The target is an ABM domain-containing protein from Acidimicrobiales.

Target sequence: MDVSTIAIATFRCSPEGRSALTDFLSGEEGLSVTRAYEGAIRIETLLSNDSDDVILYEEWESVEHHQAYLGWRVETGLADFMSSNGIEFEISYHELSSI

Starting nanobody (VHH), numbered sequentially along the chain: QVQLQESGGGLVAAGGSLRLSCAASGNTLSIFYMGWYRQAPGKERELVASISWLGSTDYADSVKGRFTISRDNAKNTVYLAMASLKPEDTAVYYCAAVSGWRTPERLRQPDGWDYWGQGTQVTVSS

Predicted structure:
Amino acid sequence: MDVSTIAIATFRCSPEGRSALTDFLSGEEGLSVTRAYEGAIRIETLLSNDSDDVILYEEWESVEHHQAYLGWRVETGLADFMSSNGIEFEISYHELSSI
Amino acid sequence: QVQLQESGGGLVAAGGSLRLSCAASGNTLSIFYMGWYRQAPGKERELVASISWLGSTDYADSVKGRFTISRDNAKNTVYLAMASLKPEDTAVYYCAAVSGWRTPERLRQPDGWDYWGQGTQVTVSS
């Protein structure tokens, strides 16, 4: 069986940055585009209760698929968007466990 | 967690060359930026060069044209080729890495980086 990967993206935001990010993610150029991108399997958005973080749980066919997607986003406006809104993010990759 | 190990430092005559290497181990798939900082005695740690996972580079003005950063993503290793070395380049050189995206301004600041190596000494004799 093919093994997918889980990317956990944690966006560190101000309250204003979180509002801008969630507006973007819910819009026509946001996660609907991500879900249609080559290799995307499932995307879930978590809104932190204890901070202004936004967390994406992202299942991709491979790390390479996710990195190609992220490279495309960075080149097509994400870098400017993040800078303008003071947003940074962390990425980690995981395998689902049968536990 | 990511561990960084520098190598290739040493003593070299002015005008000479050195090549530093930094190997990353651990959870390396999410390393999007790697770079080199240096700290001379009595000075603040400063960015020398950085490189993104896409190959985009940034250099301090003092090293442009003399130093080249490169990266082998398959080996999770970053290199700093240093040529035309000057006594002013004498410093401890630190490898650094970031798991994720940072603004360009943050990448020029030491606190914008998540992981650091232990450093390797470069000494340029005149």

All structures and effects described here come from a structural model and are plausible predictions that no experiment has verified.

## Design 1: T28I and T103P

In the starting binder, Thr28 in CDR1 has no steady contact with the target, and Thr103 in CDR3 only grazes target Ser83 and Glu88. Relative to this baseline, T28I with T103P makes the predicted interaction stronger. Ile28 still has no steady partner, while Pro103 rests against target Glu88 and binder Trp53 gains contact with target Gly71. Proline may stiffen CDR3 in a useful shape, although this design cannot separate the two replacements. Both are carried forward.

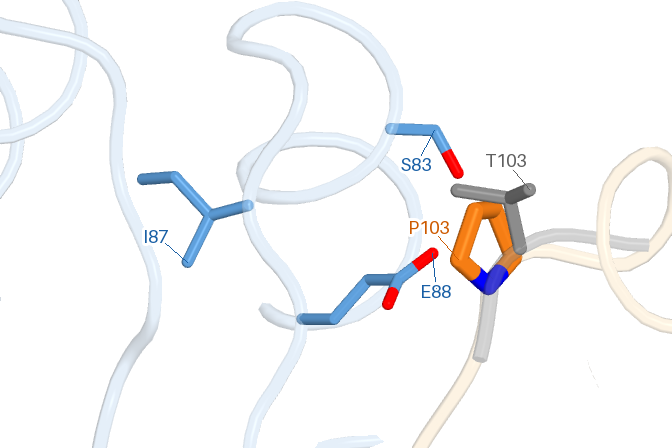
T103P near target Ser83, Ile87 and Glu88, with the old side chain in gray, the new one in orange and target residues in blue. Here and below, any dashes link polar atoms that lie close in one sampled model; a bond that most other predictions lack is treated as absent in the text.

## Design 2: S30V and G100T

Binder Ser30 in CDR1 lies against target Ile91 and Tyr93 and hydrogen-bonds to the Ile91 backbone. Gly100 in CDR3 skims the target strand from Phe89 to Ile91. On introducing S30V and G100T, we see tighter predicted binding. Val30 keeps both neighbors and forms a backbone-to-backbone hydrogen bond with Ile91, while Thr100 contacts target Glu88 and hydrogen-bonds to Glu90. Binder Leu29 shifts from target Gln67 and Tyr93 toward Glu90. Both new residues are β-branched, which may suit lying along a strand. The pair enters the baseline.

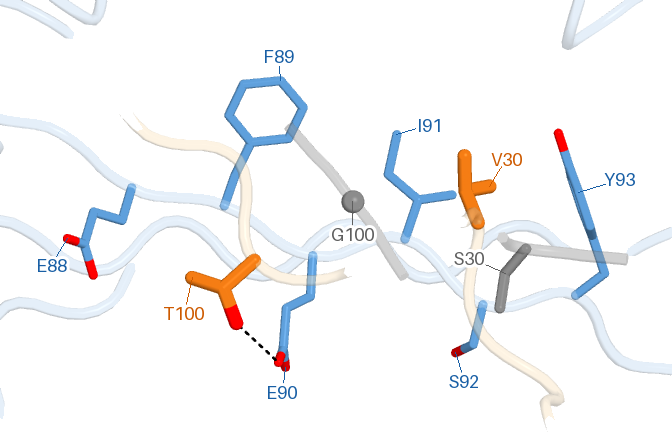
S30V and G100T along the target strand from Glu88 to Tyr93.

## Design 3: T100F and R106E

Binder Thr100 touches target Glu88 and hydrogen-bonds to Glu90, and Arg106, also in CDR3, forms a salt bridge with Glu88. The T100F/R106E form of the binder is expected to grip the target less tightly. Phe100 spreads over target Arg12, Glu88, Phe89 and Glu90 but cannot supply threonine's hydrogen bond, and Glu106 puts a negative charge near Glu88. Either change could be costly on this acidic surface. Neither is kept.

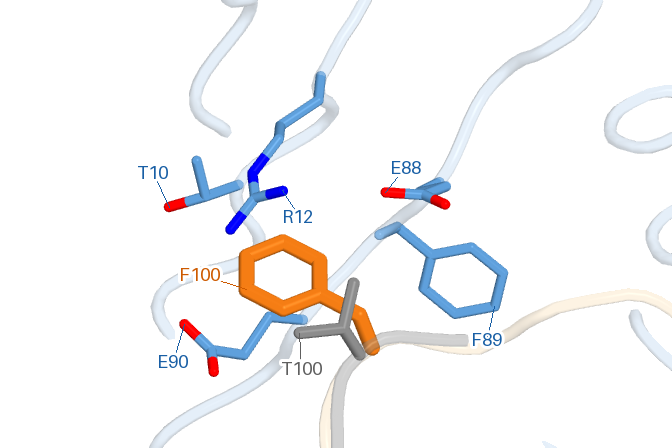
T100F near target Arg12, Glu88, Phe89 and Glu90.

## Design 4: L29F and F32R

In CDR1, Leu29 lies against target Glu90 and Ser92, and Phe32 against target Phe89 and Ile91. If L29F and F32R were made, binding would probably be severely compromised. The model cannot place this binder on the target with confidence, so there are no new contacts to interpret. A charged arginine is a plausible misfit on the nonpolar patch that Phe32 covers, but its effect is not isolated. The baseline stands.

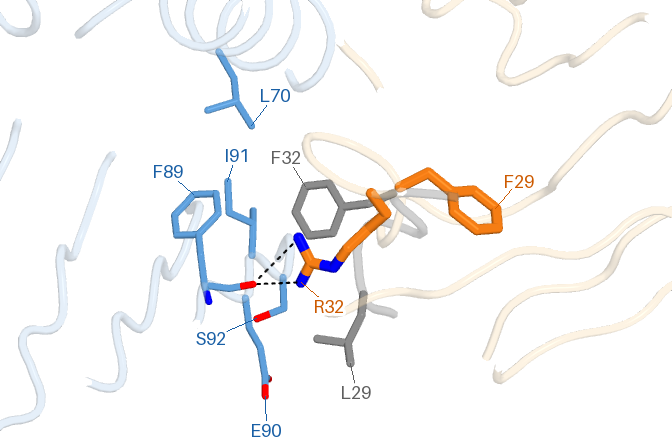
L29F and F32R with target Leu70 and the strand from Phe89 to Ser92.

## Design 5: S99V

Binder Ser99 in CDR3 makes only glancing contact with target Phe89 and Glu90. With S99V, the predicted affinity stays about where it was. Val99 is equally peripheral, which probably explains the tolerance. Elsewhere, binder Trp53 gains contact with target Gln67, and Arg106 loses its salt bridge with target Glu88. Ser99 is retained.

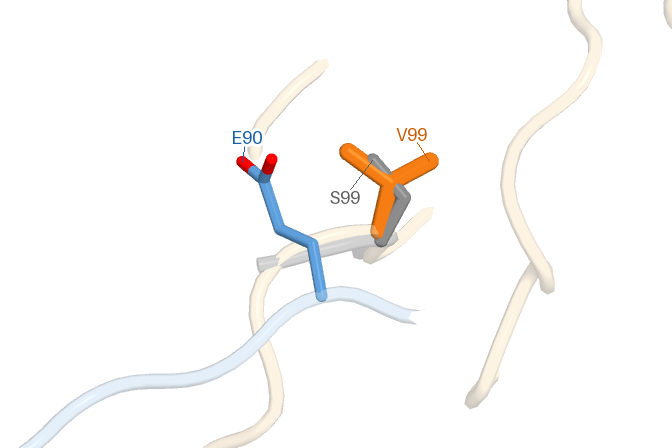
S99V beside target Glu90.

## Design 6: S99V and T100G

This design combines S99V, at the edge of the interface, with removal of the Thr100 side chain that touches target Glu88 and hydrogen-bonds to Glu90. The result is likely a poorer binder than the baseline. Val99 has no steady contact, Gly100 only brushes the strand, and binder Pro103 leaves target Ser83. Since S99V alone is neutral, the loss points to T100G, probably through lost contacts and a looser backbone. Both replacements are dropped.

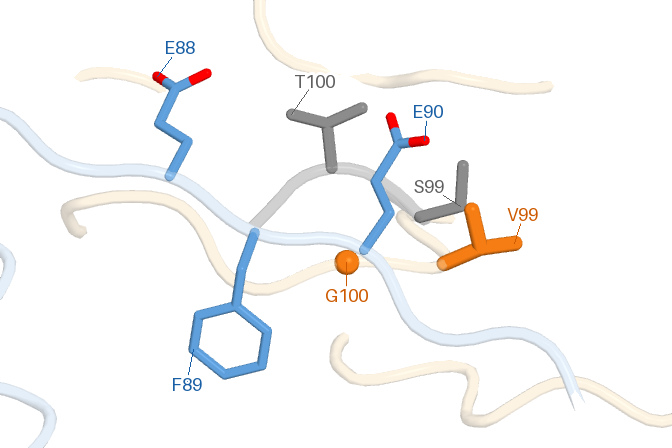
S99V and T100G near target Glu88, Phe89 and Glu90.

## Design 7: S99E

Binder Ser99, in light contact with target Phe89 and Glu90, here becomes acidic. Relative to the baseline, S99E makes the modelled interaction neither stronger nor weaker. Glu99 also only grazes these residues, and its long side chain may keep the charge clear of Glu90. The baseline is unchanged.

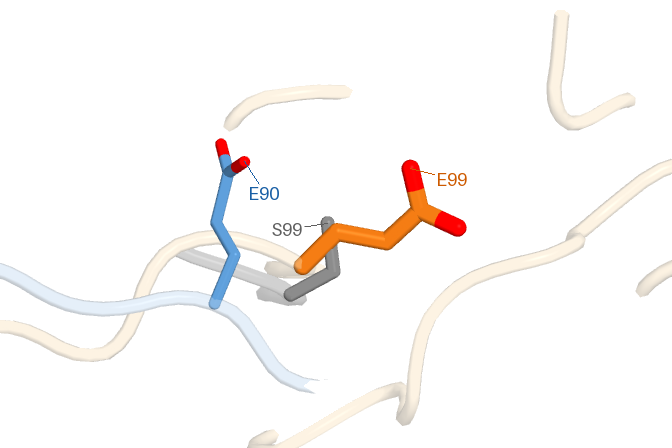
S99E beside target Glu90.

## Design 8: L29Y

Binder Leu29 sits against Glu90 and Ser92 of the target strand. If we introduce L29Y, the model predicts tighter binding. Tyr29 has the same partners, and the changes appear around it. Binder Ile28 now contacts target Ser92 and forms a backbone hydrogen bond with Tyr93, and Val30 reaches target Leu70, although Thr100 loses its Glu88 contact and Glu90 hydrogen bond. The tyrosine may seat CDR1 so that it pairs further along the strand. L29Y is carried forward.

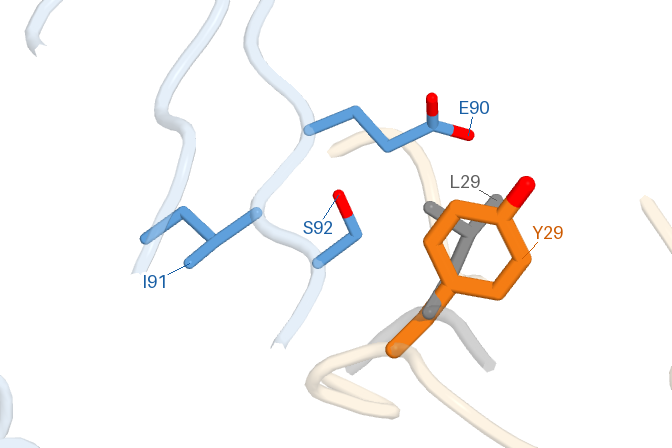
L29Y against target Glu90, Ile91 and Ser92.

## Design 9: P103T

Binder Pro103, which now rests on target Ser83, reverts to threonine. The P103T form is predicted to hold the target less tightly. Thr103 touches Ser83 as well, so the contacts do not explain the difference. Proline's restraint on the CDR3 backbone is a possible cause, and Pro103 stays.

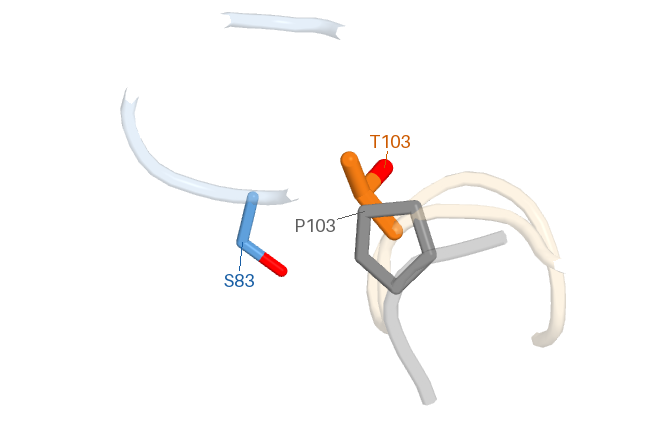
P103T beside target Ser83.

## Design 10: I28M and S99D

Binder Ile28 contacts target Ser92 and pairs with the Tyr93 backbone, and in this baseline Ser99 hydrogen-bonds to target Glu90. With I28M and S99D in place, binding would probably be compromised. Met28 only skims the strand, losing the backbone bond, and Asp99 brings a like charge close to Glu90. Unbranched methionine may hold the strand geometry less well, and aspartate has less reach than glutamate to move its charge aside. Their shares are unresolved, and neither is kept.

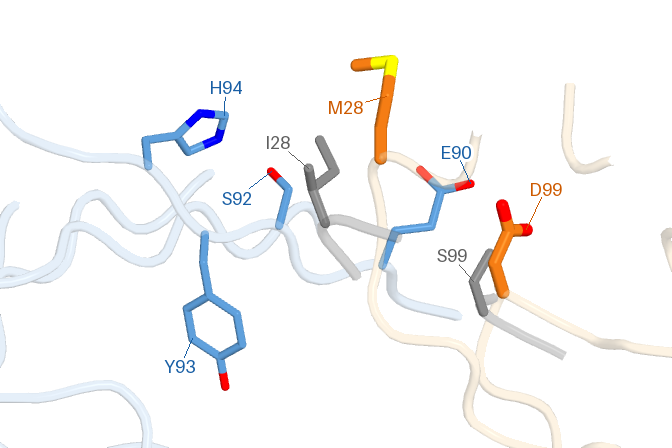
I28M and S99D near target Glu90, Ser92, Tyr93 and His94.

## Design 11: W101F

Binder Trp101 in CDR3 lies against target Ala79, Met82 and Ser83, in a helical region, and against strand residue Phe89, whose backbone it also hydrogen-bonds. With W101F, the computed affinity falls sharply. Phe101 keeps Ala79 and Phe89, including the backbone bond, and touches Val74, but no longer reaches Met82 or Ser83. Binder Ile28 also loses its hold on the strand. The smaller ring probably underfills the space between helix and strand. Trp101 is retained.

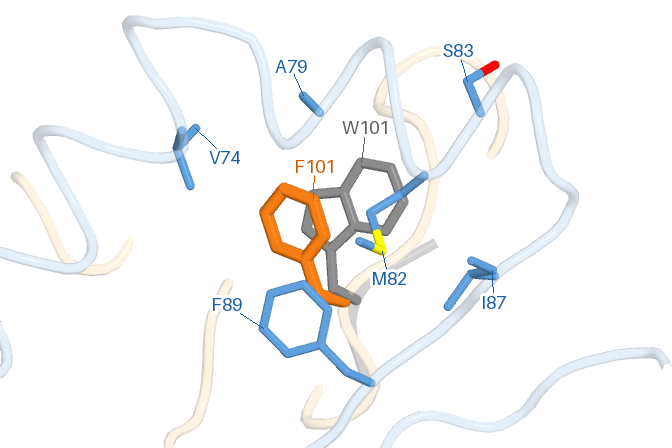
W101F among target Val74, Ala79, Met82, Ser83 and Phe89.

## Design 12: Y29H

Binder Tyr29, lying over target Glu90 and Ser92, becomes a smaller, more polar aromatic residue. Y29H likely gives a poorer binder than the baseline. His29 touches both residues and also Ile91, yet the contacts that arrived with tyrosine disappear: Ile28 with target Ser92 and Tyr93, and Val30 with target Leu70. This supports the inference that Tyr29 helps position its neighbors, and it stays in the baseline.

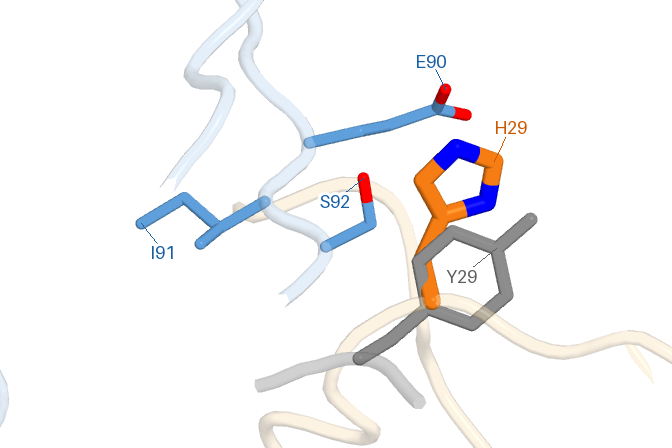
Y29H against target Glu90, Ile91 and Ser92.

## Design 13: V30A and S99T

Binder Val30 nestles against target Leu70, Ile91 and Tyr93 and pairs with the Ile91 backbone, while Ser99 hydrogen-bonds to target Glu90. Relative to the baseline, V30A with S99T weakens the predicted interaction. Ala30 retains only slight contact with Ile91, Thr99 loses the hydrogen bond, and Ile28 comes off the strand. Given the earlier tolerance at position 99, losing valine's nonpolar bulk is the likelier cause, though it is not tested alone. Both are discarded.

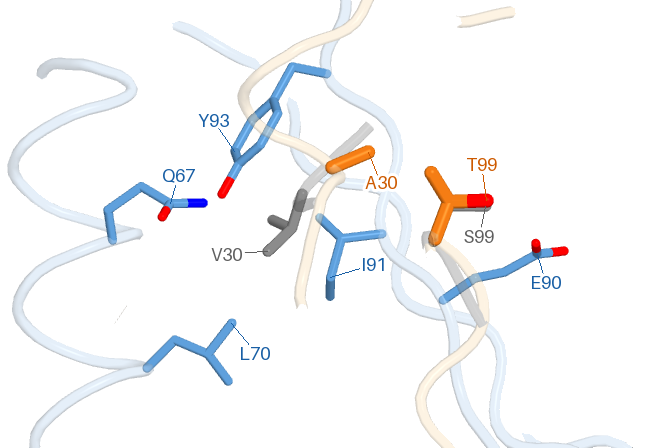
V30A and S99T near target Leu70, Glu90, Ile91 and Tyr93.

## Design 14: F32I and P103T

Binder Phe32 covers target Phe89 and Ile91, and Pro103 touches target Ser83. On introducing F32I and P103T, we see much looser predicted binding. Ile32 has no steady contact, Thr103 hardly reaches Ser83, and Ile28 loses its strand pairing. P103T alone causes a smaller decline, so F32I probably adds to the loss. Isoleucine is nonpolar but appears too short to stand in for the ring. The baseline is kept.

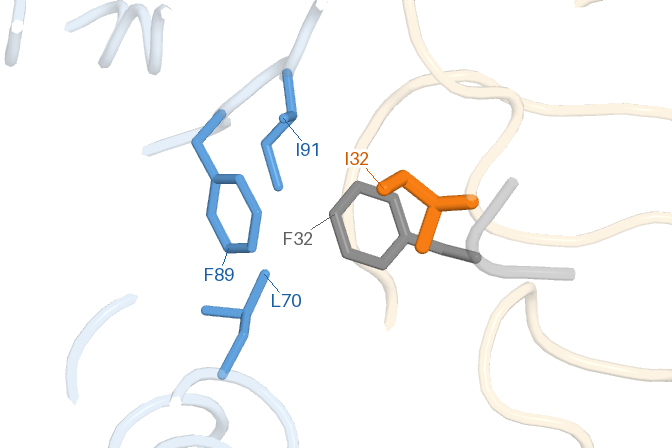
F32I facing target Leu70, Phe89 and Ile91.

## Design 15: F32W

Binder Phe32, against target Phe89 and Ile91, here takes a larger ring. The F32W form is expected to grip the target more tightly. Trp32 keeps both strand contacts and extends to Leu70 and Val74 on the target helix. Binder Trp53 gains target Gln67 and Gly71, and Thr100 recovers its hydrogen bond to target Glu90. The indole seems to span a nonpolar surface that phenylalanine covers only in part. F32W joins the baseline.

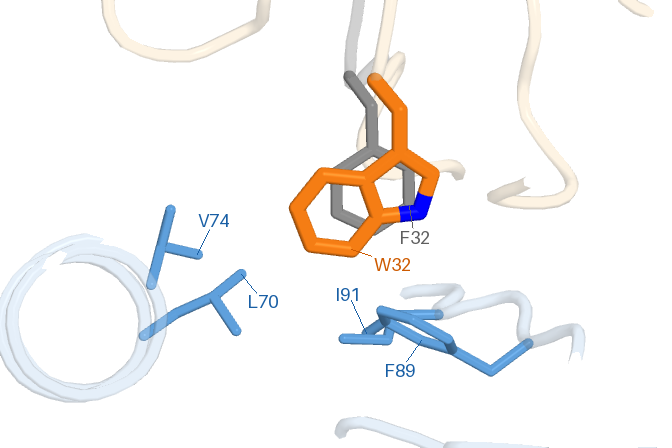
F32W among target Leu70, Val74, Phe89 and Ile91.

## Design 16: L54V

Binder Leu54 in CDR2 leans on Val74 and Glu75 of the target helix. If L54V were made, binding would probably be essentially unaffected. Val54 keeps Val74 and gives up Glu75, suggesting that the latter contact contributes little. Leu54 remains.

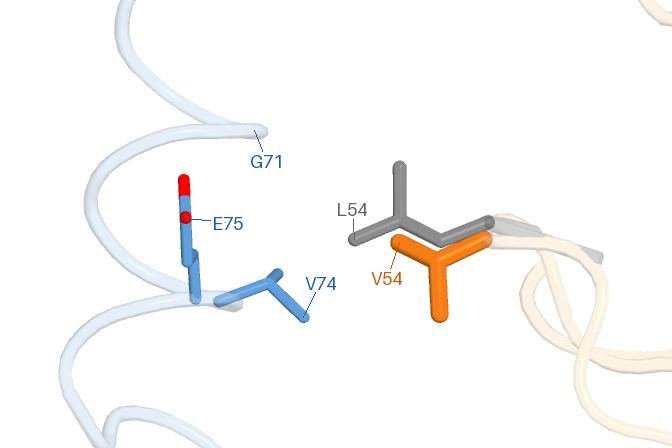
L54V beside target Gly71, Val74 and Glu75.

## Design 17: Y29I and T100N

Binder Tyr29 contacts target Glu90 and Ser92, and Thr100 hydrogen-bonds to Glu90. With Y29I and T100N, the predicted affinity falls. Ile29 touches only Ser92, and its neighbor Ile28 loses that contact. Asn100 lies against Glu90 but directs its hydrogen bonds to target Glu88 and the Phe89 backbone, and binder Asp114 ends up near the like-charged Glu90. The new bonds may not offset poorer seating of CDR1, but the two effects cannot be separated. Neither replacement is kept.

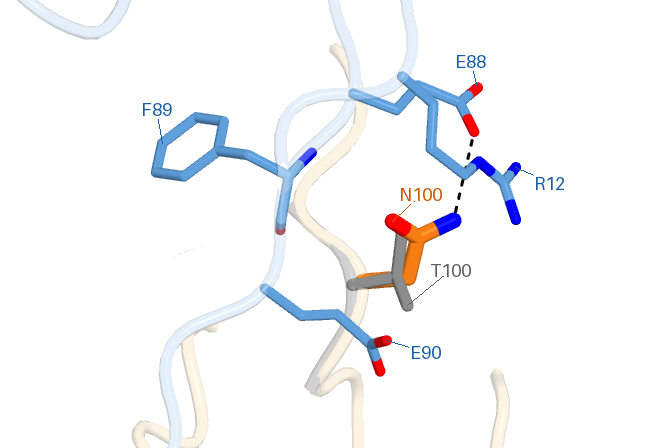
T100N near target Arg12, Glu88, Phe89 and Glu90.

## Design 18: W101S

Binder Trp101 bridges target Ala79, Met82, Ser83 and Phe89. W101S likely yields a far poorer binder than the baseline. Ser101 preserves the contact and backbone hydrogen bond with Phe89 but loses the helical residues entirely. As with phenylalanine, the backbone bond seems unable to compensate for the missing indole. Trp101 stays.

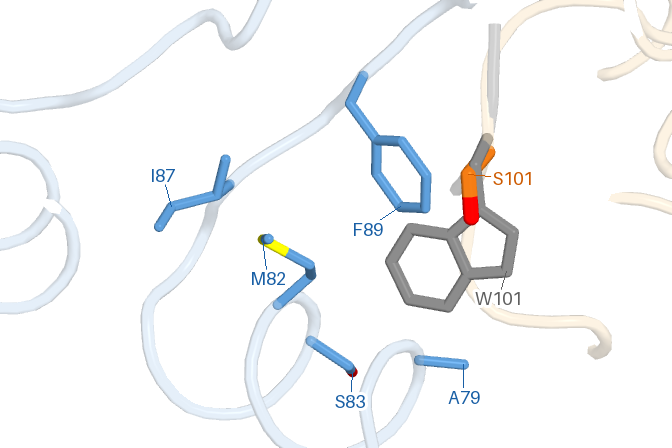
W101S among target Ala79, Met82, Ser83 and Phe89.

## Overall best design

Design 15 is the best overall, carrying T28I, L29Y, S30V, F32W, G100T and T103P. It is predicted to bind far better than the starting nanobody, and its interface is modelled with confidence.

Final sequence: QVQLQESGGGLVAAGGSLRLSCAASGNIYVIWYMGWYRQAPGKERELVASISWLGSTDYADSVKGRFTISRDNAKNTVYLAMASLKPEDTAVYYCAAVSTWRPPERLRQPDGWDYWGQGTQVTVSS

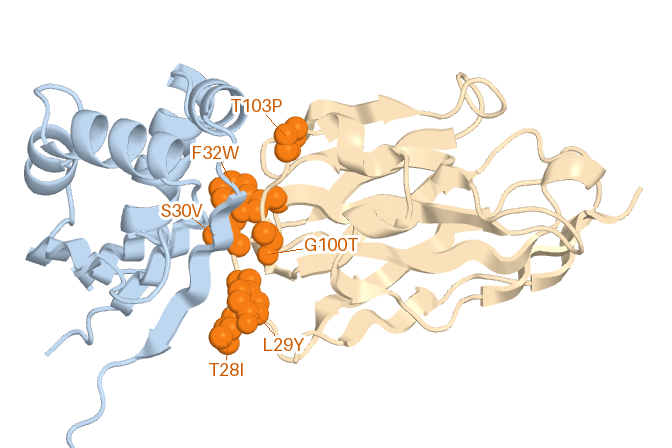
The final complex, with the target in pale blue, the binder in pale orange and side chains that differ from the start as orange spheres.

## What the target favors

The predictions favor a binder that pairs with the target's Glu88 to Tyr93 strand and fills the nonpolar surface between it and the adjacent helices. The backbones of binder Ile28, Val30 and Trp101 hydrogen-bond to target Tyr93, Ile91 and Phe89, respectively. Tryptophan is the preferred side chain at binder position 101, reaching target Ala79, Met82 and Ser83, and at position 32, spanning target Leu70, Val74, Phe89 and Ile91. Trp53 also covers the helix but is never varied.

In support, the model favors tyrosine at 29, a branched nonpolar residue at 30 and proline at 103. Target Glu88 and Glu90 are met by hydrogen-bond donors and positive charges: Ser99 and Thr100 at Glu90, and Arg102 and Arg106 at Glu88. Position 54 tolerates valine, and position 99 tolerates valine or glutamate in the earlier baseline where they are tested.

The predictions argue against smaller side chains at 32 or 101, glycine at 100 and replacements that loosen CDR1 from the strand. Charge on the nonpolar patch and acidic side chains close to Glu88 or Glu90 also look unfavorable, although that evidence comes only from paired replacements.